# Nanobody substitutions against a Kushneria DUF3253 protein

The target is a DUF3253 domain-containing protein from Kushneria.

Target sequence: MSDVSEHAIADTLMALAHRRGRDKSFCPSEAARTLFDESHWREHMADVRQVAADLARQGRLDMLSRGSLLSPDVAHSGPIRLRLC

Starting nanobody, numbered sequentially along the chain: QVKLQQSGGGLVQPGGSLRLSCAASESISSFYAMGWYRQAPGNQRELVATILSSGTTLYADSVKGRFTISRDNAKNTVYLQMNNLEPGDTAVYYCNLIELGPEGRNDSYWGQGTQVTVSS

In silico complex, binder last:
């Protein structure tokens, strides 16, 4: 897989995180909607979630479920939110 | 509000080149994503190329190595250089600028569209 897509996703996640600030969370799908067209963004969500987990491992983002912090190393299903650390 | 004026395009033979331009009425330095989409008859609009405010670029697989996106902030213009054009590149090309919102509401601005036709 090309690292170009991963870099673009990471840039976008961090841009959203900084735009929202530390006090607000956002949905990872916002990054996909920004980078990809409206009919095809869903097929990129696995990549987006993987990059988000990588950023969380680096200590750059918090991953949240229902307000509770998630470990980036534990598989989880269902909606997550992201927040700038 | 923000107005985008596209130029370039036209009819070209396979193997030829074109450069598309998209001039914004305001500074493009305030936008996060600046890109080009295309739509052929009977198809959905698809991403062709995007350049992010960081300088990071993203290309559709079908155009990698042939198309180059760039920007000139002093001229408030985004460019798409299209080389080695193929009949499959025939489409209306749209530029798109995206401004990130503080509450997750992004503002998206579209140019008027420019026809590119690649025919022998």
């Amino acid at each position: 897989m090309s690292d170009v897509s991963e870099h673009a996703i990471a840039d976008t996640l961090m841009a959203l995180a900084h735009r929202r600030g530390r006090d607000k969370s956002f949905c990872p799908s916002e990054a996909a909607r920004t980078l990809f067209d409206e009919s095809h963004w869903r097929e990129h969500m696995a990549d987006v979630r993987q990059v988000a987990a990588d950023l969380a491992r680096q200590g750059r983002l918090d991953m949240l479920s229902r307000g509770s912090l998630l470990s980036p190393d534990v598989a989880h299903s269902g909606p997550i939110r992201l927040r700038l650390c | 509000q923000v107005k985008l004026q596209q130029s370039g395009g036209g009819l070209v033979q396979p193997g030829g080149s074109l450069r598309l331009s998209c001039a914004a009425s305001e500074s493009i330095s305030s936008f996060y994503a600046m890109g080009w989409y295309r739509q052929a008859p009977g198809n959905q609009r698809e991403l062709v190329a995007t350049i992010l405010s960081s300088g990071t670029t993203l290309y559709a697989d079908s155009v990698k190595g042939r198309f180059t996106i760039s920007r000139d902030n002093a001229k408030n213009t985004v460019y798409l250089q299209m080389n080695n054009l193929e009949p499959g590149d025939t489409a209306v090309y749209y530029c798109n600028l995206i401004e990130l919102g503080p509450e997750g509401r992004n503002d998206s601005y579209w140019g008027q569209g420019t026809q590119v036709t690649v025919s022998s």

Every structure and outcome here reflects how a computational model sees the interface, and none comes from a laboratory measurement.

## CDR1 and CDR3

Problem 1. This round changes the binder's Tyr32 to Phe, Gly101 to Ser and Arg105 to Gly. Tyr32 hydrogen-bonds to target Asp11 and Thr12 and rests against Thr12, Ala15 and Thr34. Gly101 grazes target Arg19, and Arg105 has no lasting contact. Would you keep the variant or drop it?

Solution. Keep it; predicted binding improves, and it becomes the parent, the best design so far and the base for further substitutions. Phe32 covers the same patch without hydrogen bonds, Ser101 bonds through its backbone to target Arg20, and Gly105 brushes that arginine. Shedding a positive charge near target arginines may help, but no substitution is isolated.

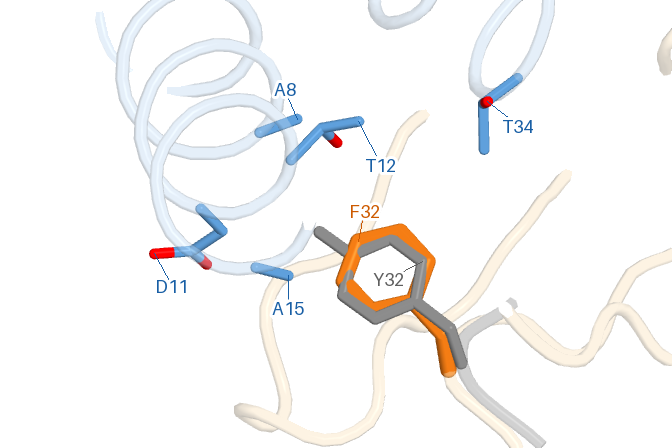
Binder Tyr32 to Phe beside target Asp11, Thr12, Ala15 and Thr34, with the old side chain gray, the new one orange and target residues blue. Each close-up shows one of several predicted models, with close polar atoms joined by dashes; a bond that most other predictions lack is treated as absent in the text.

Problem 2. In the parent, Leu100 lies against target Ala15, Leu16 and Arg19, Pro102 meets Arg19 and bonds through its backbone to Lys24, and Glu103 skims Arg20 and Lys24. What do Leu100 to Tyr, Pro102 to Leu and Glu103 to Asp do to the complex's predicted strength?

Solution. They weaken it greatly, and the parent stays. The model finds no reliable placement for the binder. Tyrosine may crowd the leucine's site, or losing proline may loosen the loop.

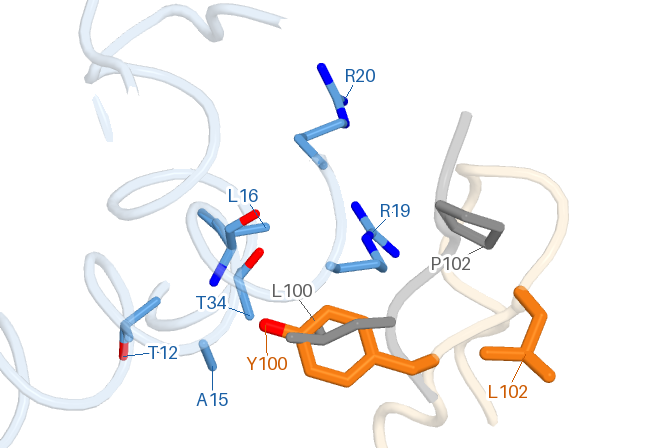
Binder Leu100 to Tyr and Pro102 to Leu near target Ala15, Leu16, Arg19 and Arg20.

Problem 3. Binder Phe32 covers target Asp11, Thr12, Ala15 and Thr34, beside Leu100 on Ala15, Leu16 and Arg19. Would Phe32 to Tyr with Leu100 to Tyr be a gain or a loss for predicted binding?

Solution. A large loss, with no dependable binding mode. The starting design docks with Tyr32, so suspicion falls on Tyr100, which this round shares with the previous one.

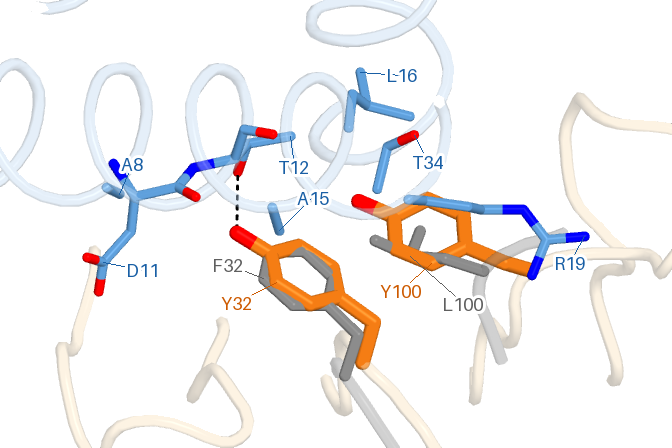
Binder Phe32 to Tyr and Leu100 to Tyr near target Thr12, Ala15, Leu16 and Thr34.

Problem 4. The same binder pair, flanking target Ala15, now shrinks. True or false: Phe32 to Val with Leu100 to Ala strengthens predicted binding.

Solution. False; it becomes far weaker, and the model cannot settle on a complex. Together, the smaller side chains probably leave too little hydrophobic surface against the target helix.

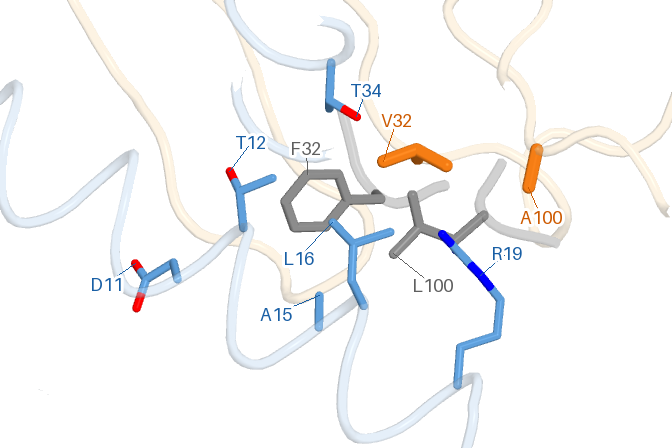
Binder Phe32 to Val and Leu100 to Ala near target Ala15, Leu16, Arg19 and Thr34.

## The tip of CDR3

Problem 5. Binder Glu103 skims target Arg20 and Lys24, Gly104 skims Arg20 and Glu30, and Asn106 hydrogen-bonds to Thr34. Would you keep or drop a variant with Glu103 to Gln, Gly104 to Leu and Asn106 to Gln?

Solution. Drop it; predicted binding suffers badly. All the new side chains make only glancing contact, the bond to target Thr34 disappears, and binder Pro102 leaves target Arg19. Losing an acid and adding a hydrophobic group may both be ill suited to these charged surroundings.

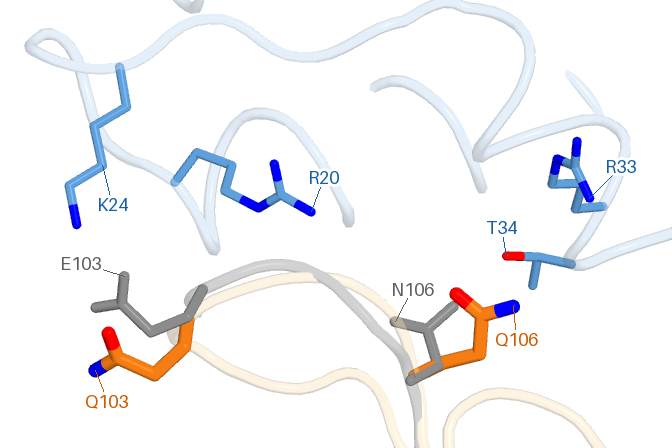
Binder Asn106 to Gln and Glu103 to Gln with target Arg20, Lys24, Arg33 and Thr34.

Problem 6. Binder Glu103 has only that light contact with target Arg20 and Lys24. What does Glu103 to Gly alone do to the complex's computed strength?

Solution. It weakens it, so glutamate stays. Gly103 makes no persistent contact. The acid may attract the basic target residues from a distance, or glycine may make the loop too flexible.

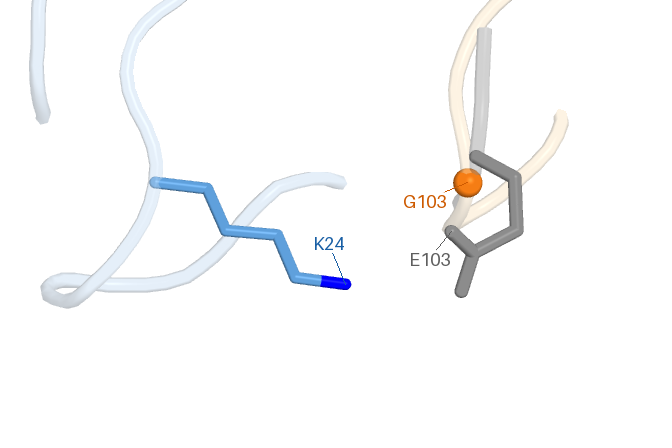
Binder Glu103 to Gly near target Lys24.

## CDR2 and CDR3

Problem 7. Binder Leu52 nestles against target Ala8 and Leu35. Would Leu52 to Tyr be a gain or a loss for predicted binding?

Solution. A large loss. The binder shifts, and Tyr52 lies on target Thr12 and Ala15, hydrogen-bonding to Thr12. Binder Phe32 moves from target Asp11 and Thr12 toward Leu16 and Arg19. The new contacts do not explain the loss, though a bulky ring with a polar tip may fit less well than leucine.

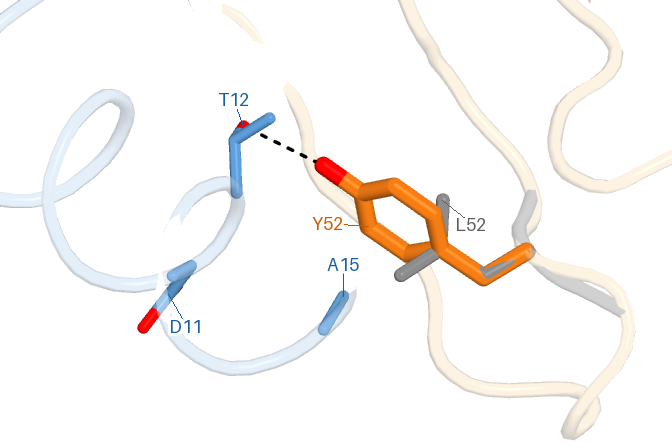
Binder Leu52 to Tyr with target Asp11, Thr12 and Ala15, the old binder laid onto the new pose.

Problem 8. Binder Gly104 just reaches target Arg20 and Glu30. True or false: Gly104 to Asp strengthens predicted binding.

Solution. True, it improves, and this variant becomes the parent. Asp104 forms a salt bridge with target Arg81, which apparently outweighs having the like charge of Glu30 nearby. The binder shifts, bringing Phe32 onto target Leu16 and Arg19 and letting the Ser30 backbone bond to Arg19. Round 7 shows the same contact changes, so the salt bridge is a likelier explanation than the shift alone.

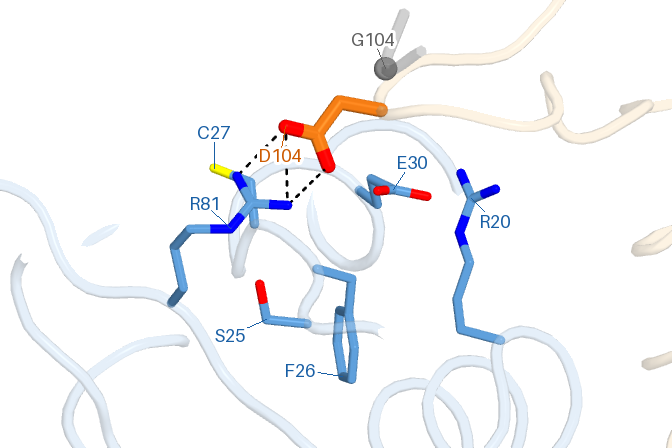
Binder Gly104 to Asp with target Arg20, Cys27, Glu30 and Arg81, the old binder laid onto the new pose.

Problem 9. In the new parent, Ser53 hydrogen-bonds to target Arg19, Leu58 rests on Ala8 and Asp11, and Ile98 rests on Thr34. Would you keep or drop a variant with Ser53 to Arg, Leu58 to Glu and Ile98 to Asp?

Solution. Drop it; predicted binding falls sharply, and no convincing complex emerges. Each substitution is suspect: Arg53 could repel target Arg19, Glu58 could repel target Asp11, and Asp98 puts a charge where a hydrophobic side chain sat.

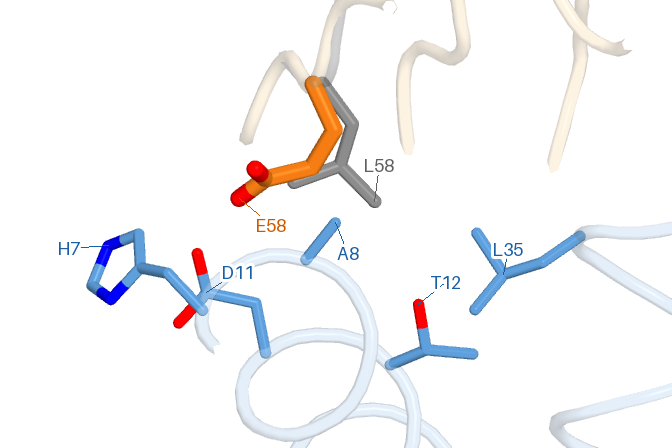
Binder Leu58 to Glu near target Ala8, Asp11 and Leu35, the variant laid onto the earlier design's pose.

Problem 10. Binder Ala33 grazes target Thr34, Ser53 bonds to Arg19, and Ser54 grazes Ala15. What do Ala33 to Ser, Ser53 to Pro and Ser54 to Asn do to the complex's modelled strength?

Solution. They weaken it severely, leaving the binder's placement uncertain. Proline lacks serine's hydroxyl and may distort CDR2. Both rounds that replace Ser53 fare badly, although neither tests it alone.

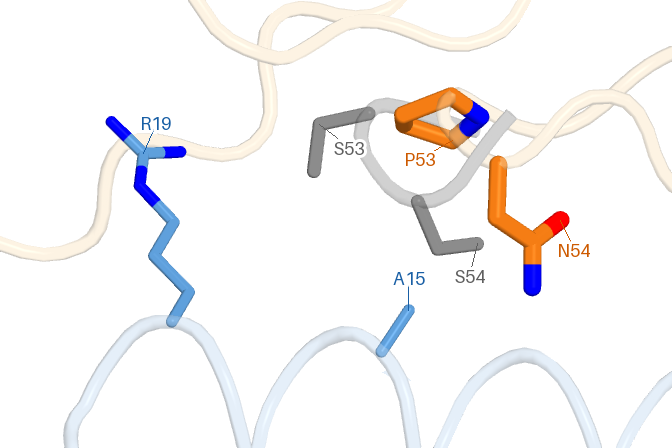
Binder Ser53 to Pro and Ser54 to Asn near target Ala15 and Arg19.

Problem 11. Binder Leu58 sits against target Ala8 and Asp11. Would Leu58 to His be a gain or a loss for predicted binding?

Solution. A loss. His58 keeps those neighbours, reaches target His7 and hydrogen-bonds to Asp11. However, binder Leu52 leaves target Ala15, Phe32 leaves Arg19, and Asp61 loses its backbone bond to Asp3. The added bond seems not to repay these disturbances.

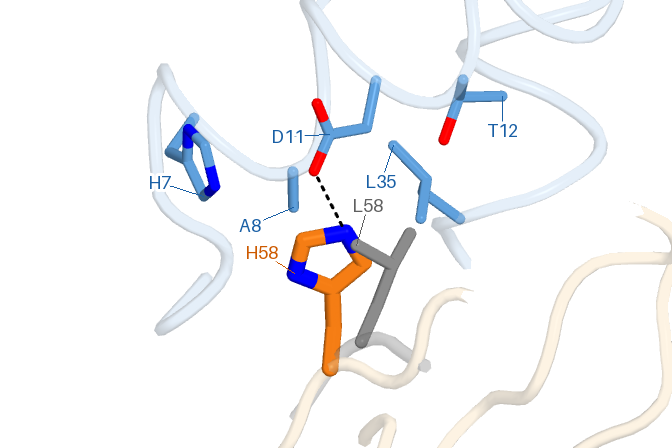
Binder Leu58 to His with target His7, Ala8 and Asp11.

Problem 12. Binder Asn106 now only brushes target Glu30 and Arg33, and Ser108 has no stable contact. True or false: Asn106 to Gln with Ser108 to His strengthens predicted binding.

Solution. True, it improves, and both substitutions join the parent. Gln106 hydrogen-bonds to target Thr34 and the Glu30 backbone, His108 bonds to the Arg33 backbone, and Asp104 settles against Cys27 and Glu30. The longer side chains probably span gaps that the shorter ones leave open. Gln106 also appears in the much weaker variant of round 5, so its value may depend on its neighbours and the pose.

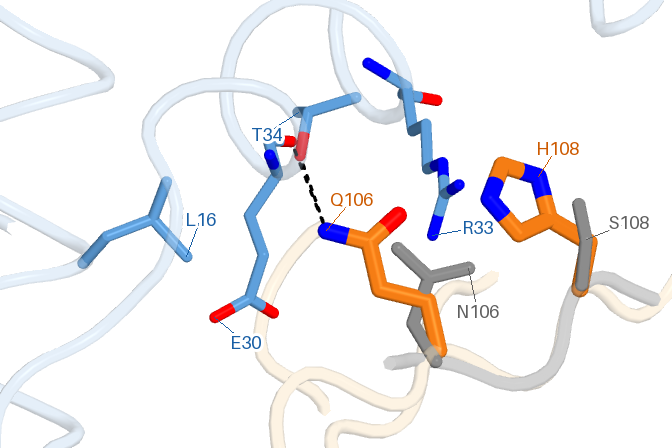
Binder Asn106 to Gln and Ser108 to His with target Glu30, Arg33 and Thr34.

Problem 13. In this parent, Leu52 rests on target Ala15. Would you keep or drop the Leu52 to Glu variant?

Solution. Drop it; predicted binding suffers heavily, and the model offers no trustworthy arrangement. A carboxylate is probably costly to bury against alanine, particularly with target Asp11 nearby.

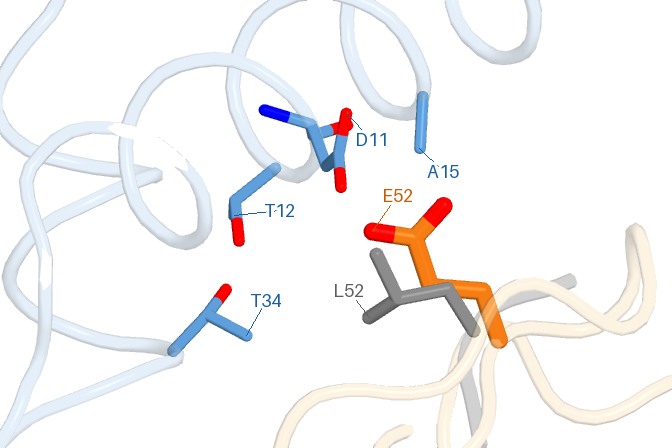
Binder Leu52 to Glu near target Asp11, Thr12 and Ala15, the variant laid onto the earlier design's pose.

Problem 14. Binder Leu52, still on target Ala15, is exchanged for a shorter acid. What does Leu52 to Asp do to the complex's predicted strength?

Solution. It weakens it greatly, again without a reliable placement. Aspartate is close to leucine in shape, which points to charge and polarity as the trouble. Taken with tyrosine and glutamate, this suggests a site suited to a compact hydrophobic side chain.

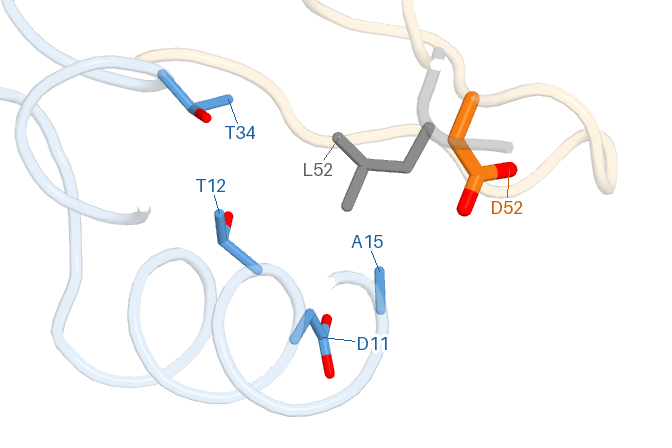
Binder Leu52 to Asp near target Asp11, Ala15 and Thr34, the variant laid onto the earlier design's pose.

Problem 15. Binder Asp104 pairs with target Arg81 and bonds to the Cys27 backbone, while Gln106 bonds to Thr34 and the Glu30 backbone. Would Asp104 to Asn with Gln106 to Asn be a gain or a loss for predicted binding?

Solution. A large loss. Asn104 merely skims target Arg20 and Glu30, while Asn106 bonds to Arg20 and Thr34. The binder shifts, taking Phe32 off target Leu16 and Arg19 and back to Thr12. Losing the salt bridge is the likeliest cause, in line with round 8, though the shorter Asn106 may contribute.

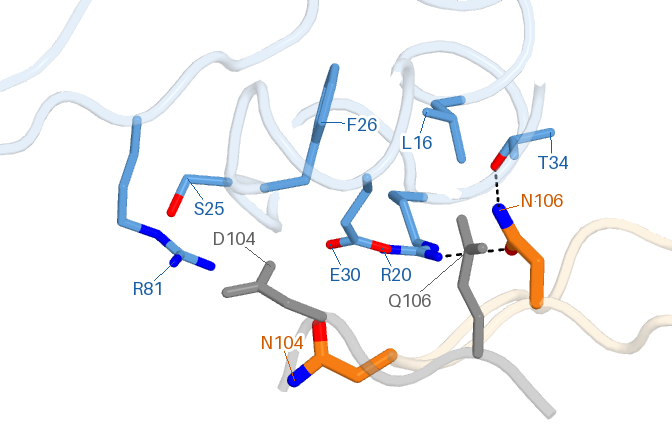
Binder Asp104 to Asn and Gln106 to Asn with target Arg20, Glu30, Thr34 and Arg81.

Problem 16. Binder Leu100 lies against target Leu16, Arg19 and Arg20, while Ser54 grazes Ala15 and Pro102 grazes Arg20. True or false: Ser54 to Val, Leu100 to Ile and Pro102 to Tyr together strengthen predicted binding.

Solution. False; it gets weaker, and the parent stays. Ile100 keeps the target arginines but loses Leu16, while Val54 and Tyr102 touch only lightly. Framework contacts from binder Tyr37, Gln44 and Arg45 also lapse. Isoleucine's branching may fit less well, though its effect is not isolated.

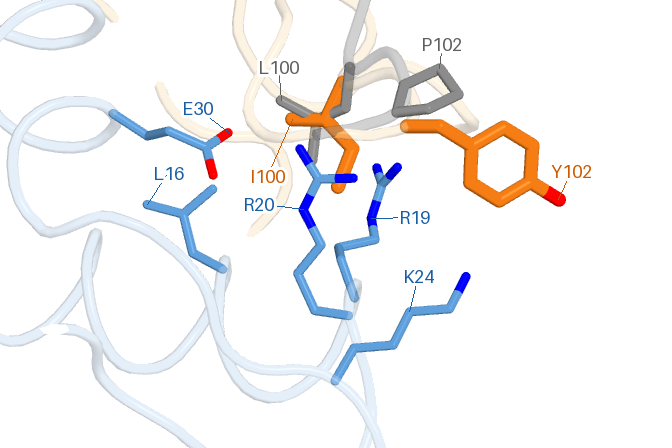
Binder Leu100 to Ile and Pro102 to Tyr with target Leu16, Arg19, Arg20 and Lys24.

## The whole interface

The best design is the round 12 variant, which carries Phe32, Ser101, Asp104, Gly105, Gln106 and His108. It is predicted to bind far better than the starting nanobody, and its interface is modelled with confidence.

Final sequence: QVKLQQSGGGLVQPGGSLRLSCAASESISSFFAMGWYRQAPGNQRELVATILSSGTTLYADSVKGRFTISRDNAKNTVYLQMNNLEPGDTAVYYCNLIELSPEDGQDHYWGQGTQVTVSS

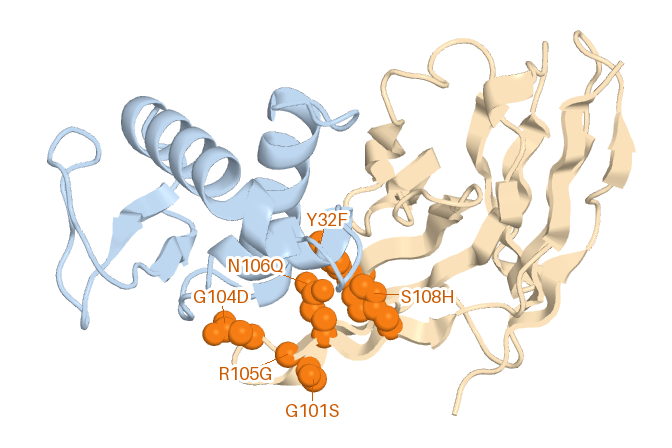
The final complex, with the target pale blue, the binder pale orange and side chains that differ from the start as orange spheres.

The predictions favor hydrophobic cover over target Ala15, Leu16, Arg19 and Thr34, supplied by binder Phe32, Leu52, Ile98 and Leu100, with Leu58 beside target Ala8 and Asp11. The evidence is most direct for leucine at binder positions 52 and 58, both tested singly.

In CDR3, they favor aspartate at 104 to meet target Arg81, and glutamate over glycine at 103. Binder Gln106 and His108, supported as a pair, provide polar side chains long enough to reach target Glu30, Arg33 and Thr34. Binder Ser101 and Gly105 hold target Arg20 through backbone bonds.

The predictions argue against acids or tyrosine at binder position 52 and against giving up hydrophobic fit for an extra hydrogen bond. Less directly, since these substitutions come in groups, they disfavor resizing Leu100, replacing Ser53 or neutralizing Asp104.